# Fitting a nanobody to phosphoglycolate phosphatase

This site on bacterial phosphoglycolate phosphatase poses a mixed chemical problem: a helix ends in two glutamates, next to loops offering exposed backbone and nonpolar side chains. A binder must accommodate the charges while covering the greasy surface beside them.

Target sequence: MTRPPLVVFDLDGTLLDTAADLIGAVNHLMAEEGLPPLDPNAHKVTVSRGGKAMVAAGLEAAGVTVDDAALEALTERFVDLYIRHVADETQPFPGTLDALDRLEQAGIRLAVCTNKRHVLAIELFEKLDLLSRFAAICGGDSFAVRKPDPGHILKTIEAAGGDPATSVMVGDSYADIDAAKAAGVPVIGVSFGYTDIPVRDLGADAVIDHYDELCDTLARLSPAMAARLG

Starting nanobody (VHH): QVQLQESGGGLVQPGGSLRLSCIASGRMESYVNTGWFRQVPGKERTFVSGILVDQSYEYYVNSVKGRFTISRDRAKNTVYLQMNSLKPEDTAVYYCAAINIKPTNWYWGQGTQVTVSS

Predicted starting complex, target first:
């Protein structure tokens, strides 16, 4: 049987605008520690690096240093704080839901490959009523490797029942682009994500500024996508 | 409503010592952490030191470690900052801060000037 074409998405900064809730959780943790808050606008780039990096950025911004055990303990507290408020401000980027609808109507499968912890990704998608739309949701702790390692994308494709030869990655950071290129999977960068280097300069095969461009861009990059999207 | 009153600032020679005090009054819940910030004219207020309400941990900005010591007297509802081996770069207005967590609110004192000059 021919496997359906698959689009693999990053979560934070790609599908969902999560920075406010993530930085809000870091700032709640900082307040619990009596430390000053991070400026949300100055630290969005740390979102793509994961929760431990975000906590470390909060400590660094305050000018304090802790050992690895303390950082790990603070990171676990961050996870506990974030999950309770995971969808307070988080929304899909403009045009996301319409694009997913068009892909599903075309018989194209959807999957998520994120450095976010799996439990947080599941809780977030459940709260936004998006969980059932994805054939697989693979977190930063789902496998022995994670982005920028290509194995993260390749194992996500396998879990979703896709074929790398007919799959496309969509992401916002170097981790997405490097993993996709190393996997031999075409990659679309989104310009509205959380990267400090413009995604066009990271080597994406195409860049979109809004999700209403996604389907046409997929069709240009992939014959399998063009056959489905028409 | 929380009110914070700092005292203990002044003029001191390099290498000298000062002890800042911060007395908190008003309705403060058990989730209030206390600390010190400082501000040099024309710059943002920056963190100096903090102490958790249960005294389980003390934070120091790296530039003051080993020279400053924060402590708390629960009976007097007072937080102290002992500043030893003072340097000209410690010159600033020092603000006491309290952080209520539910909801998250910051409370500030009026500030006390510390000047380290020969």
């Amino acid at each position: 049987m021919t496997r359906p074409p698959l689009v693999v998405f990053d979560l934070d900064g790609t599908l969902l605008d999560t920075a406010a809730d993530l930085i809000g959780a870091v700032n709640h943790l900082m307040a619990e520690e009596g430390l000053p808050p991070l400026d949300p606008n100055a630290h969005k780039v740390t979102v793509s690096r994961g929760g431990k990096a975000m906590v470390a950025a909060g400590l660094e911004a305050a000018g304090v240093t802790v050992d690895d055990a303390a950082l790990e303990a603070l990171t676990e507290r961050f996870v506990d704080l974030y999950i309770r408020h995971v969808a307070d401000e988080t929304q899909p980027f403009p045009g996301t839901l319409d694009a997913l609808d068009r892909l599903e109507q075309a018989g194209i499968r959807l999957a998520v490959c994120t450095n976010k912890r799996h439990v947080l990704a599941i809780e977030l998608f459940e709260k936004l009523d998006l969980l059932s739309r994805f054939a697989a949701i693979c977190g930063g702790d789902s496998f022995a490797v994670r982005k920028p390692d290509p194995g993260h994308i390749l194992k996500t494709i396998e879990a979703a029942g896709g074929d790398p030869a007919t799959s496309v990655m969509v992401g916002d950071s170097y981790a997405d682009i490097d993993a996709a290129k190393a996997a031999g999977v075409p990659v679309i960068g989104v310009s509205f994500g959380y990267t400090d280097i413009p995604v066009r300069d990271l080597g994406a095969d195409a860049v979109i500024d809004h999700y209403d461009e996604l389907c046409d861009t997929l069709a240009r990059l992939s014959p399998a996508m063009a056959a489905r999207l028409g | 409503q929380v009110q914070l009153q700092e005292s203990g600032g002044g003029l001191v020679q390099p290498g000298g010592s000062l002890r800042l005090s911060c007395i908190a009054s008003g309705r403060m819940e058990s989730y209030v952490n206390t600390g010190w910030f400082r501000q040099v004219p024309g710059k943002e207020r920056t963190f100096v030191s903090g102490i958790l309400v249960d005294q389980s941990y003390e934070y120091y900005v790296n530039s003051v470690k080993g020279r400053f010591t924060i402590s708390r007297d629960r009976a007097k509802n007072t937080v102290y900052l002992q500043m030893n081996s003072l340097k000209p770069e410690d010159t600033a207005v020092y603000y006491c801060a309290a952080i209520n967590i539910k909801p998250t609110n910051w409370y500030w004192g009026q500030g006390t000037q510390v000047t380290v000059s020969s």

None of these binders has been made or assayed; all structures and outcomes are computed. Edits always refer to the binder, and numbering is sequential along each chain, not by an antibody scheme.

## Round 1: W106Y

Trp106 in CDR3 rests against target Leu35 and Pro36. The predicted effect of W106Y on binding, judged against the starting design, is a reduction. No reliable pose emerges, but tyrosine's smaller ring may cover this nonpolar patch less fully.

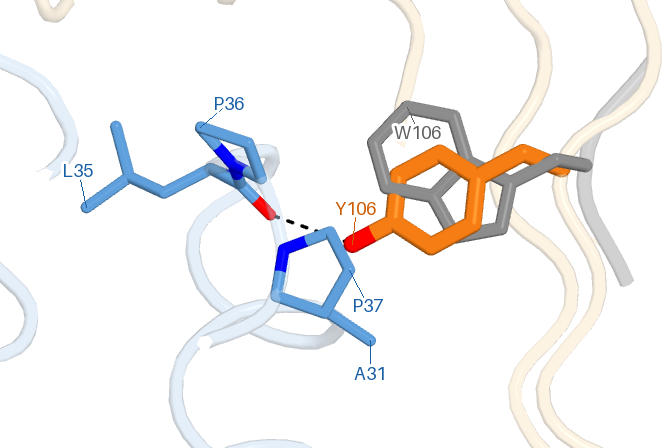
W106Y, with the old side chain gray, the new one orange, and target residues including Leu35 and Pro36 blue. Throughout, dashed lines are the polar contacts of just the one model drawn; the text counts only contacts that most of the models share.

## Round 2: N33Y, Y57N, W106Y

Asn33 in CDR1 hydrogen-bonds to the target's Glu32 backbone and touches its Gly34. Tyr57 in CDR2 grazes target Val66, and Trp106 covers target Leu35 and Pro36. Carrying these edits, the binder is predicted to be greatly impaired relative to the start. Its placement is uncertain, and the loss beyond W106Y cannot be assigned to either added edit.

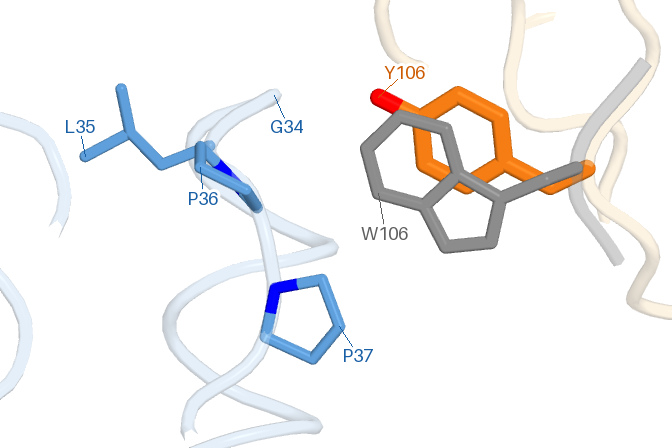
W106Y near target Leu35 and Pro36, overlaid on the earlier pose.

## Round 3: I99N

Ile99 in CDR3 lies against target Gly34. Given I99N, predicted binding drops far below that of the start. The new contacts are unresolved; a polar amide may shed water here without finding a hydrogen-bond partner.

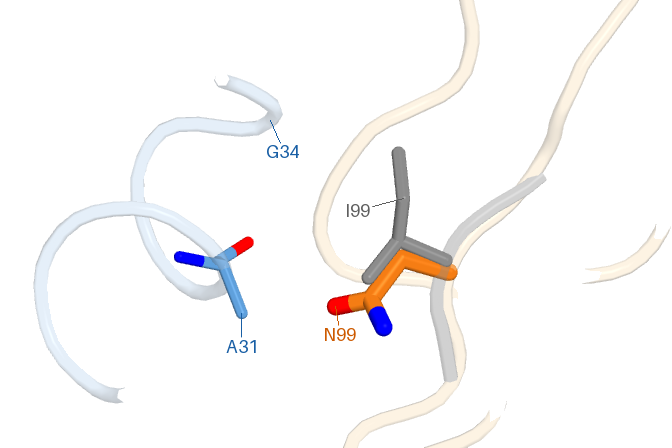
I99N near target Ala31 and Gly34, overlaid on the earlier pose.

## Round 4: N33H, Y59L, I99S

Tyr59 in CDR2 hydrogen-bonds to target Glu33 and leans on target Leu35 and Val64, while Asn33 and Ile99 meet target Gly34. The computed effect on binding, against the start, is a large reduction. No dependable pose results. Leucine cannot keep tyrosine's hydrogen bond, though any of the edits could contribute.

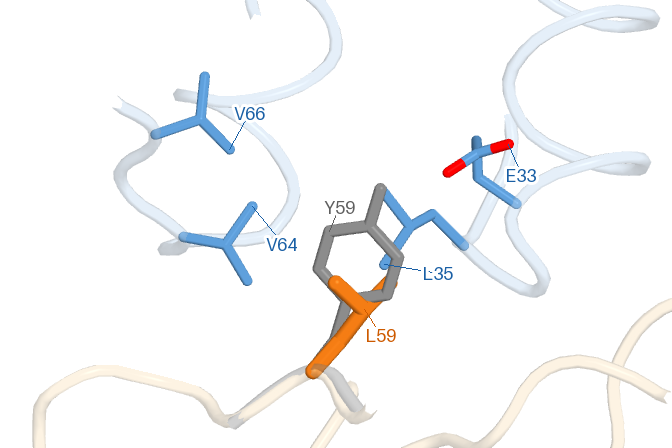
Y59L near target Glu33, Leu35 and Val64, overlaid on the earlier pose.

## Round 5: N33K

This edit replaces the amide bonded to the target's Glu32 backbone. With lysine, the binder is expected to bind much more weakly than the start. It cannot be placed reliably. Although the charge complements the target's glutamates, the long side chain probably lacks room.

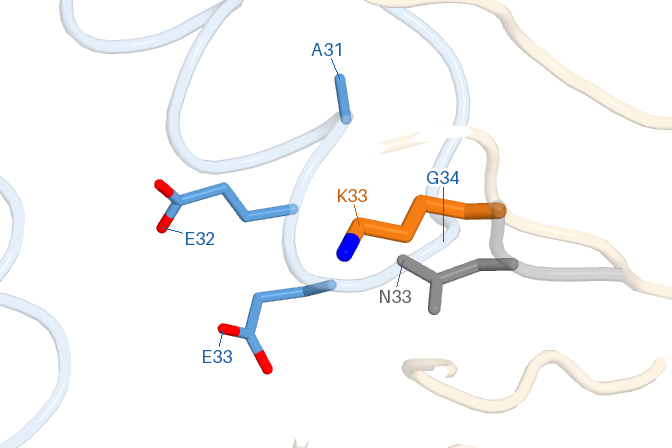
N33K beside target Glu32, Glu33 and Gly34.

## Round 6: L52I

Leu52 in CDR2 sits against target Glu33. Given L52I, modelled binding falls sharply from the starting level. The bound arrangement is unclear, but branching closer to the backbone may crowd the interface or strain CDR2.

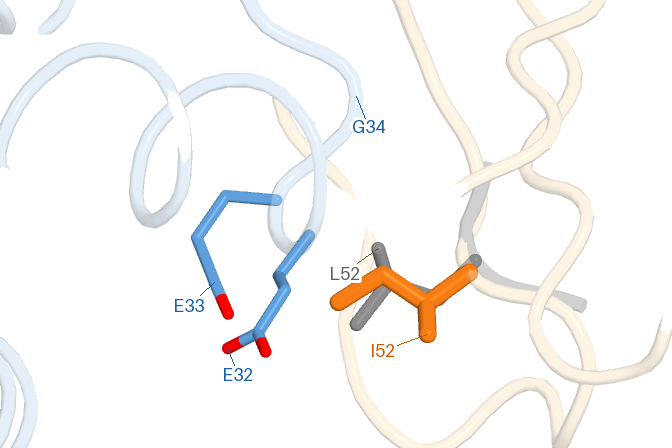
L52I beside target Glu32, Glu33 and Gly34.

## Round 7: N33W, Y57L, I101V

Ile101 in CDR3 touches target Ala31 and Glu32, Asn33 bonds to the latter's backbone, and Tyr57 brushes target Val66. The predicted effect, against the start, is a large loss of binding. Without a trustworthy pose, crowding by tryptophan is only one plausible cause.

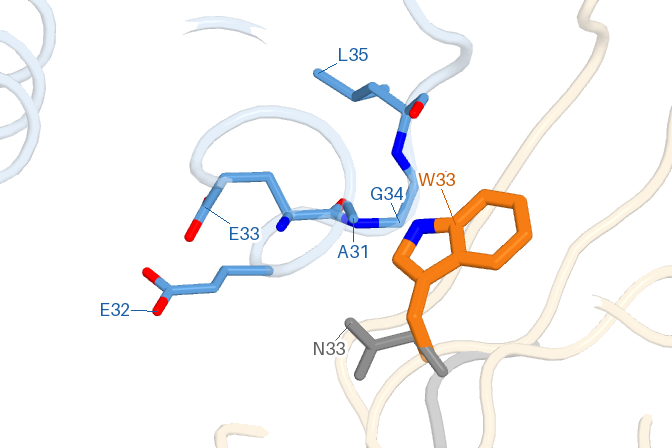
N33W near target Ala31 through Leu35, overlaid on the earlier pose.

## Round 8: L52I, I99T, I101R

Leu52, Ile99 and Ile101 together line the target from Ala31 to Gly34. Carrying these replacements, the binder is severely impaired in computed binding relative to the start. Its contacts are undetermined. L52I is already costly alone, so little can be inferred about the others.

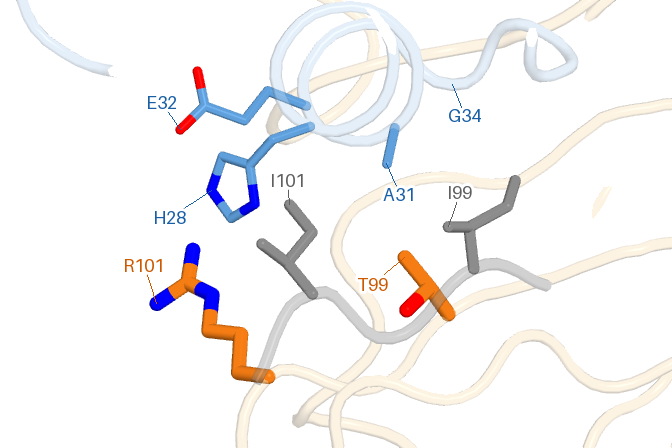
I101R and I99T near target His28, Ala31, Glu32 and Gly34, overlaid on the earlier pose.

## Round 9: Y57N

Tyr57 makes only glancing contact with target Val66. Given Y57N alone, predicted binding rises above that of the start. Asn57 just reaches target Glu33, which hardly explains the gain, though a small amide may suit that acidic neighbour. The edit is carried forward.

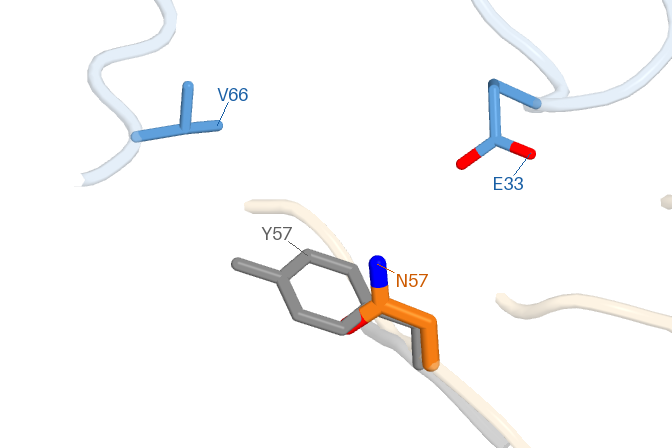
Y57N with target Glu33 and Val66.

## Round 10: V32L

Val32 in CDR1 has no consistent target contact. The modelled effect of V32L on binding, against the best design so far, is a reduction. Leucine makes no lasting contact either, so the interface offers no explanation.

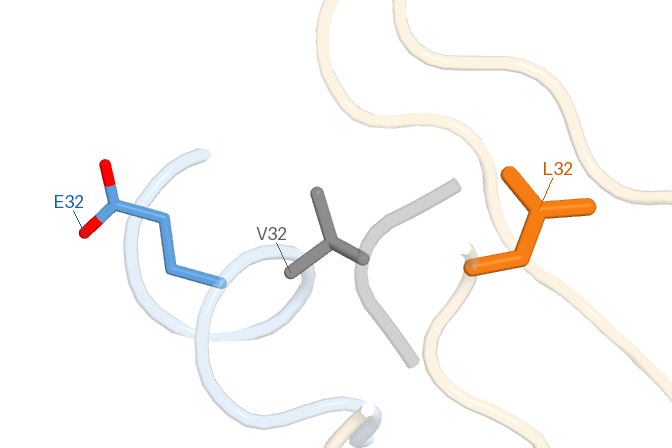
V32L with target Glu32.

## Round 11: N33Y, I101T, W106Q

Asn33 now bonds to the backbone of target Ala31 and Glu32, Ile101 touches target Glu32, and Trp106 spans target Leu35 through Pro37. With these edits, the binder is predicted to bind far less well than the best design so far. No settled pose appears; added bulk at binder position 33 and lost nonpolar cover could both matter.

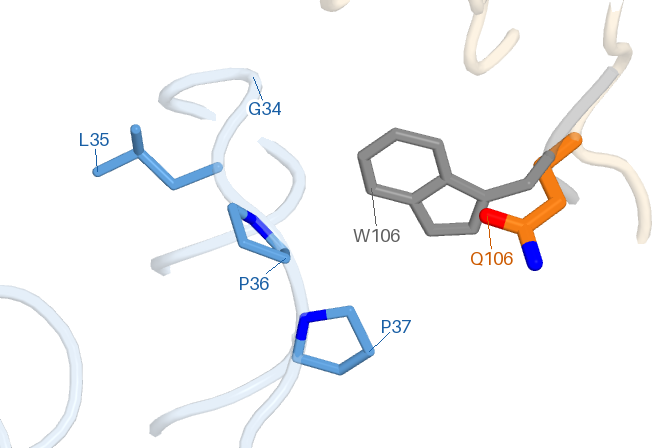
W106Q near target Leu35, Pro36 and Pro37, overlaid on the earlier pose.

## Round 12: L52F, I101G, W106Y

Leu52 and Ile101 touch target Glu33 and Glu32 respectively, and Trp106 covers the target's proline pair. Given these edits, expected binding drops steeply from the best design so far. The geometry is uncertain. W106Y probably contributes, perhaps compounded by phenylalanine's bulk or glycine's flexibility.

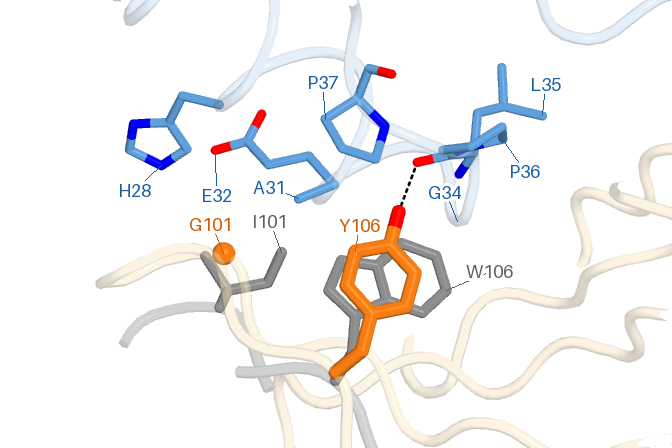
W106Y and I101G with target residues including Ala31, Glu32, Leu35 and Pro36.

## Round 13: I99S

Ile99 now contacts both Ala31 and Gly34 of the target. The computed effect of I99S on binding, against the best design so far, is a large reduction. Serine only skims target Ala31. Together with I99N, this suggests that the position needs nonpolar bulk.

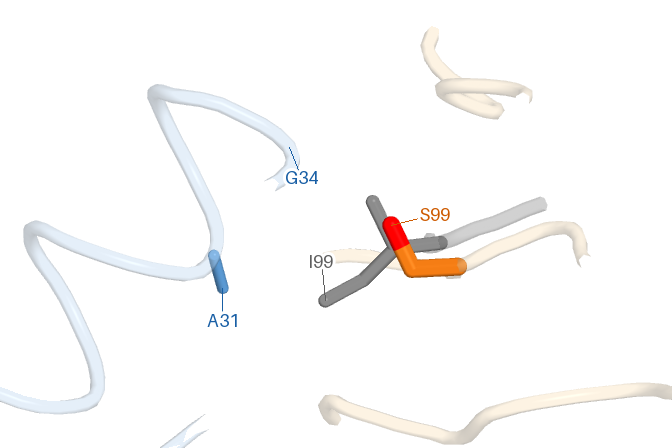
I99S beside target Ala31 and Gly34.

## Round 14: N33G, L52G, T104P

Asn33 bonds to the backbone of target Ala31 and Glu32, Leu52 rests on target Glu33, and Thr104 in CDR3 grazes target His28 and Ala31. Carrying these edits, the binder is improved in predicted binding over the best design so far.

Both glycines lightly touch the target's helix end, and Pro104 makes no persistent contact. Elsewhere, Val32 gains contact with target Ala31, Asn57 hydrogen-bonds to target Glu33, and Ile101 shifts from target Glu32 to His28. Removing side chains may let the helix settle more snugly, but no single edit can be credited. All three are carried forward.

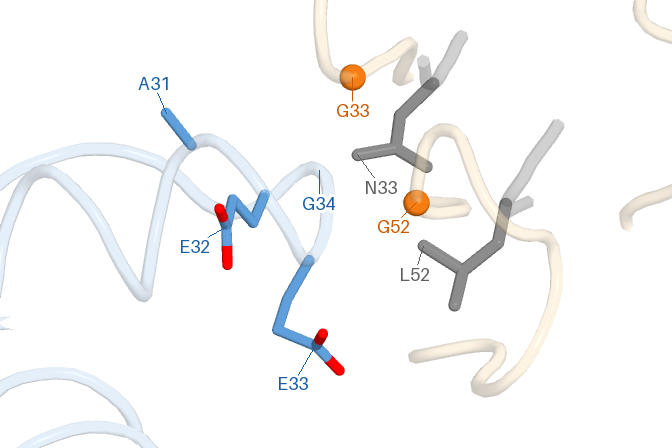
N33G and L52G beside target Ala31 through Gly34.

## Round 15: V32H, G50K, I101T

Val32 now lies against target Ala31 and Glu32, Gly50 in CDR2 skims target Glu33 and Gly34, and Ile101 meets target His28. Given these edits, modelled binding falls far below the best design so far. No pose is dependable; lysine may obstruct the approach while the other edits disturb nonpolar contacts.

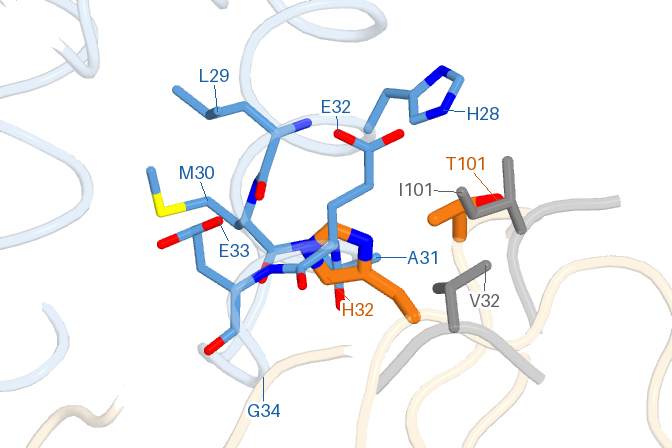
V32H and I101T near target His28, Ala31 and Glu32, overlaid on the earlier pose.

## Round 16: G50Q

Gly50 approaches target Glu33 and Gly34 without a side chain. The predicted effect of G50Q, against the best design so far, is a large loss of binding. Glutamine's contacts cannot be established, but it probably takes space that the target's backbone needs.

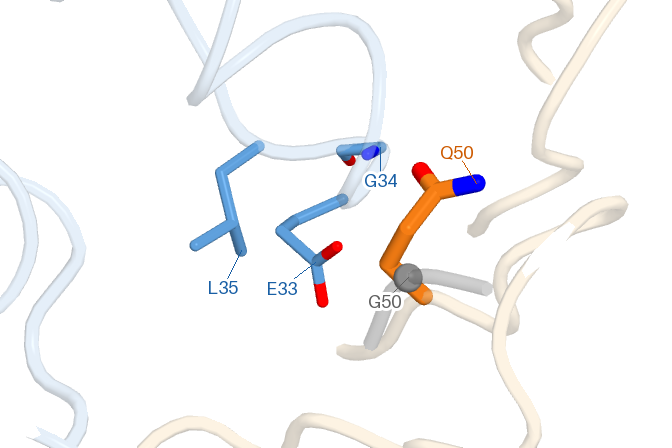
G50Q beside target Glu33, Gly34 and Leu35.

## Round 17: G50D

The same glycine, next to target Glu33 and Gly34, becomes a short acid. Carrying G50D, the binder is heavily impaired in computed binding relative to the best design so far. Its placement is again doubtful. Repulsion from target Glu33 is possible, but crowding better explains losses with acidic, neutral and basic replacements alike.

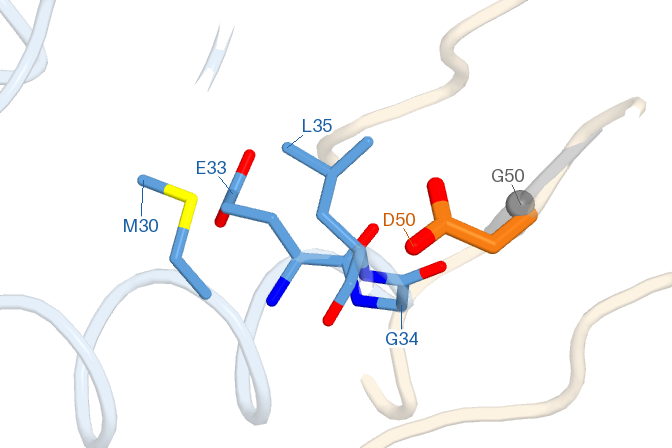
G50D near target Glu33 and Gly34, overlaid on the earlier pose.

## The resulting design and what the target wants

The best design overall comes from round 14 and carries N33G, L52G, Y57N and T104P. Its predicted binding is far better than the start's, with moderate confidence in the modelled interface.

Final sequence: QVQLQESGGGLVQPGGSLRLSCIASGRMESYVGTGWFRQVPGKERTFVSGIGVDQSNEYYVNSVKGRFTISRDRAKNTVYLQMNSLKPEDTAVYYCAAINIKPPNWYWGQGTQVTVSS

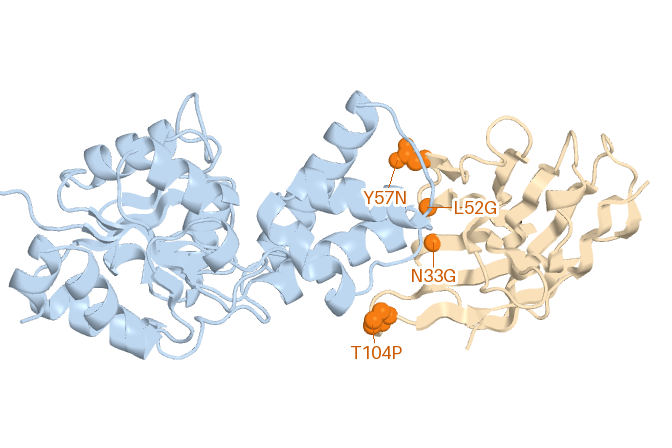
The whole final complex, with the target pale blue, the binder pale orange, and side chains that differ from the start as orange spheres.

The predictions favor broad aromatic cover of the target's Leu35 to Pro37 loop, supplied by binder Trp106, Phe37 and Phe47. At the target helix, they favor aliphatic side chains: binder Val32 and Ile99 against target Ala31, and Ile101 against target His28. Target Glu33 takes hydrogen bonds from two neutral donors, binder Asn57 and Tyr59.

The framework also holds the target's Gly63 to Thr65 loop, through packing by Phe47 and Val61 and hydrogen bonds from Asn62 and Lys65. No round edits the framework, so its importance is inferred from contacts alone.

Finally, the predictions favor open space around target Glu33 and Gly34, with glycine at binder position 50 and, as part of a combined change, at 33 and 52. They argue against bulky side chains at binder positions 33 and 50, isoleucine at 52, polar residues at 99, and a smaller ring at 106.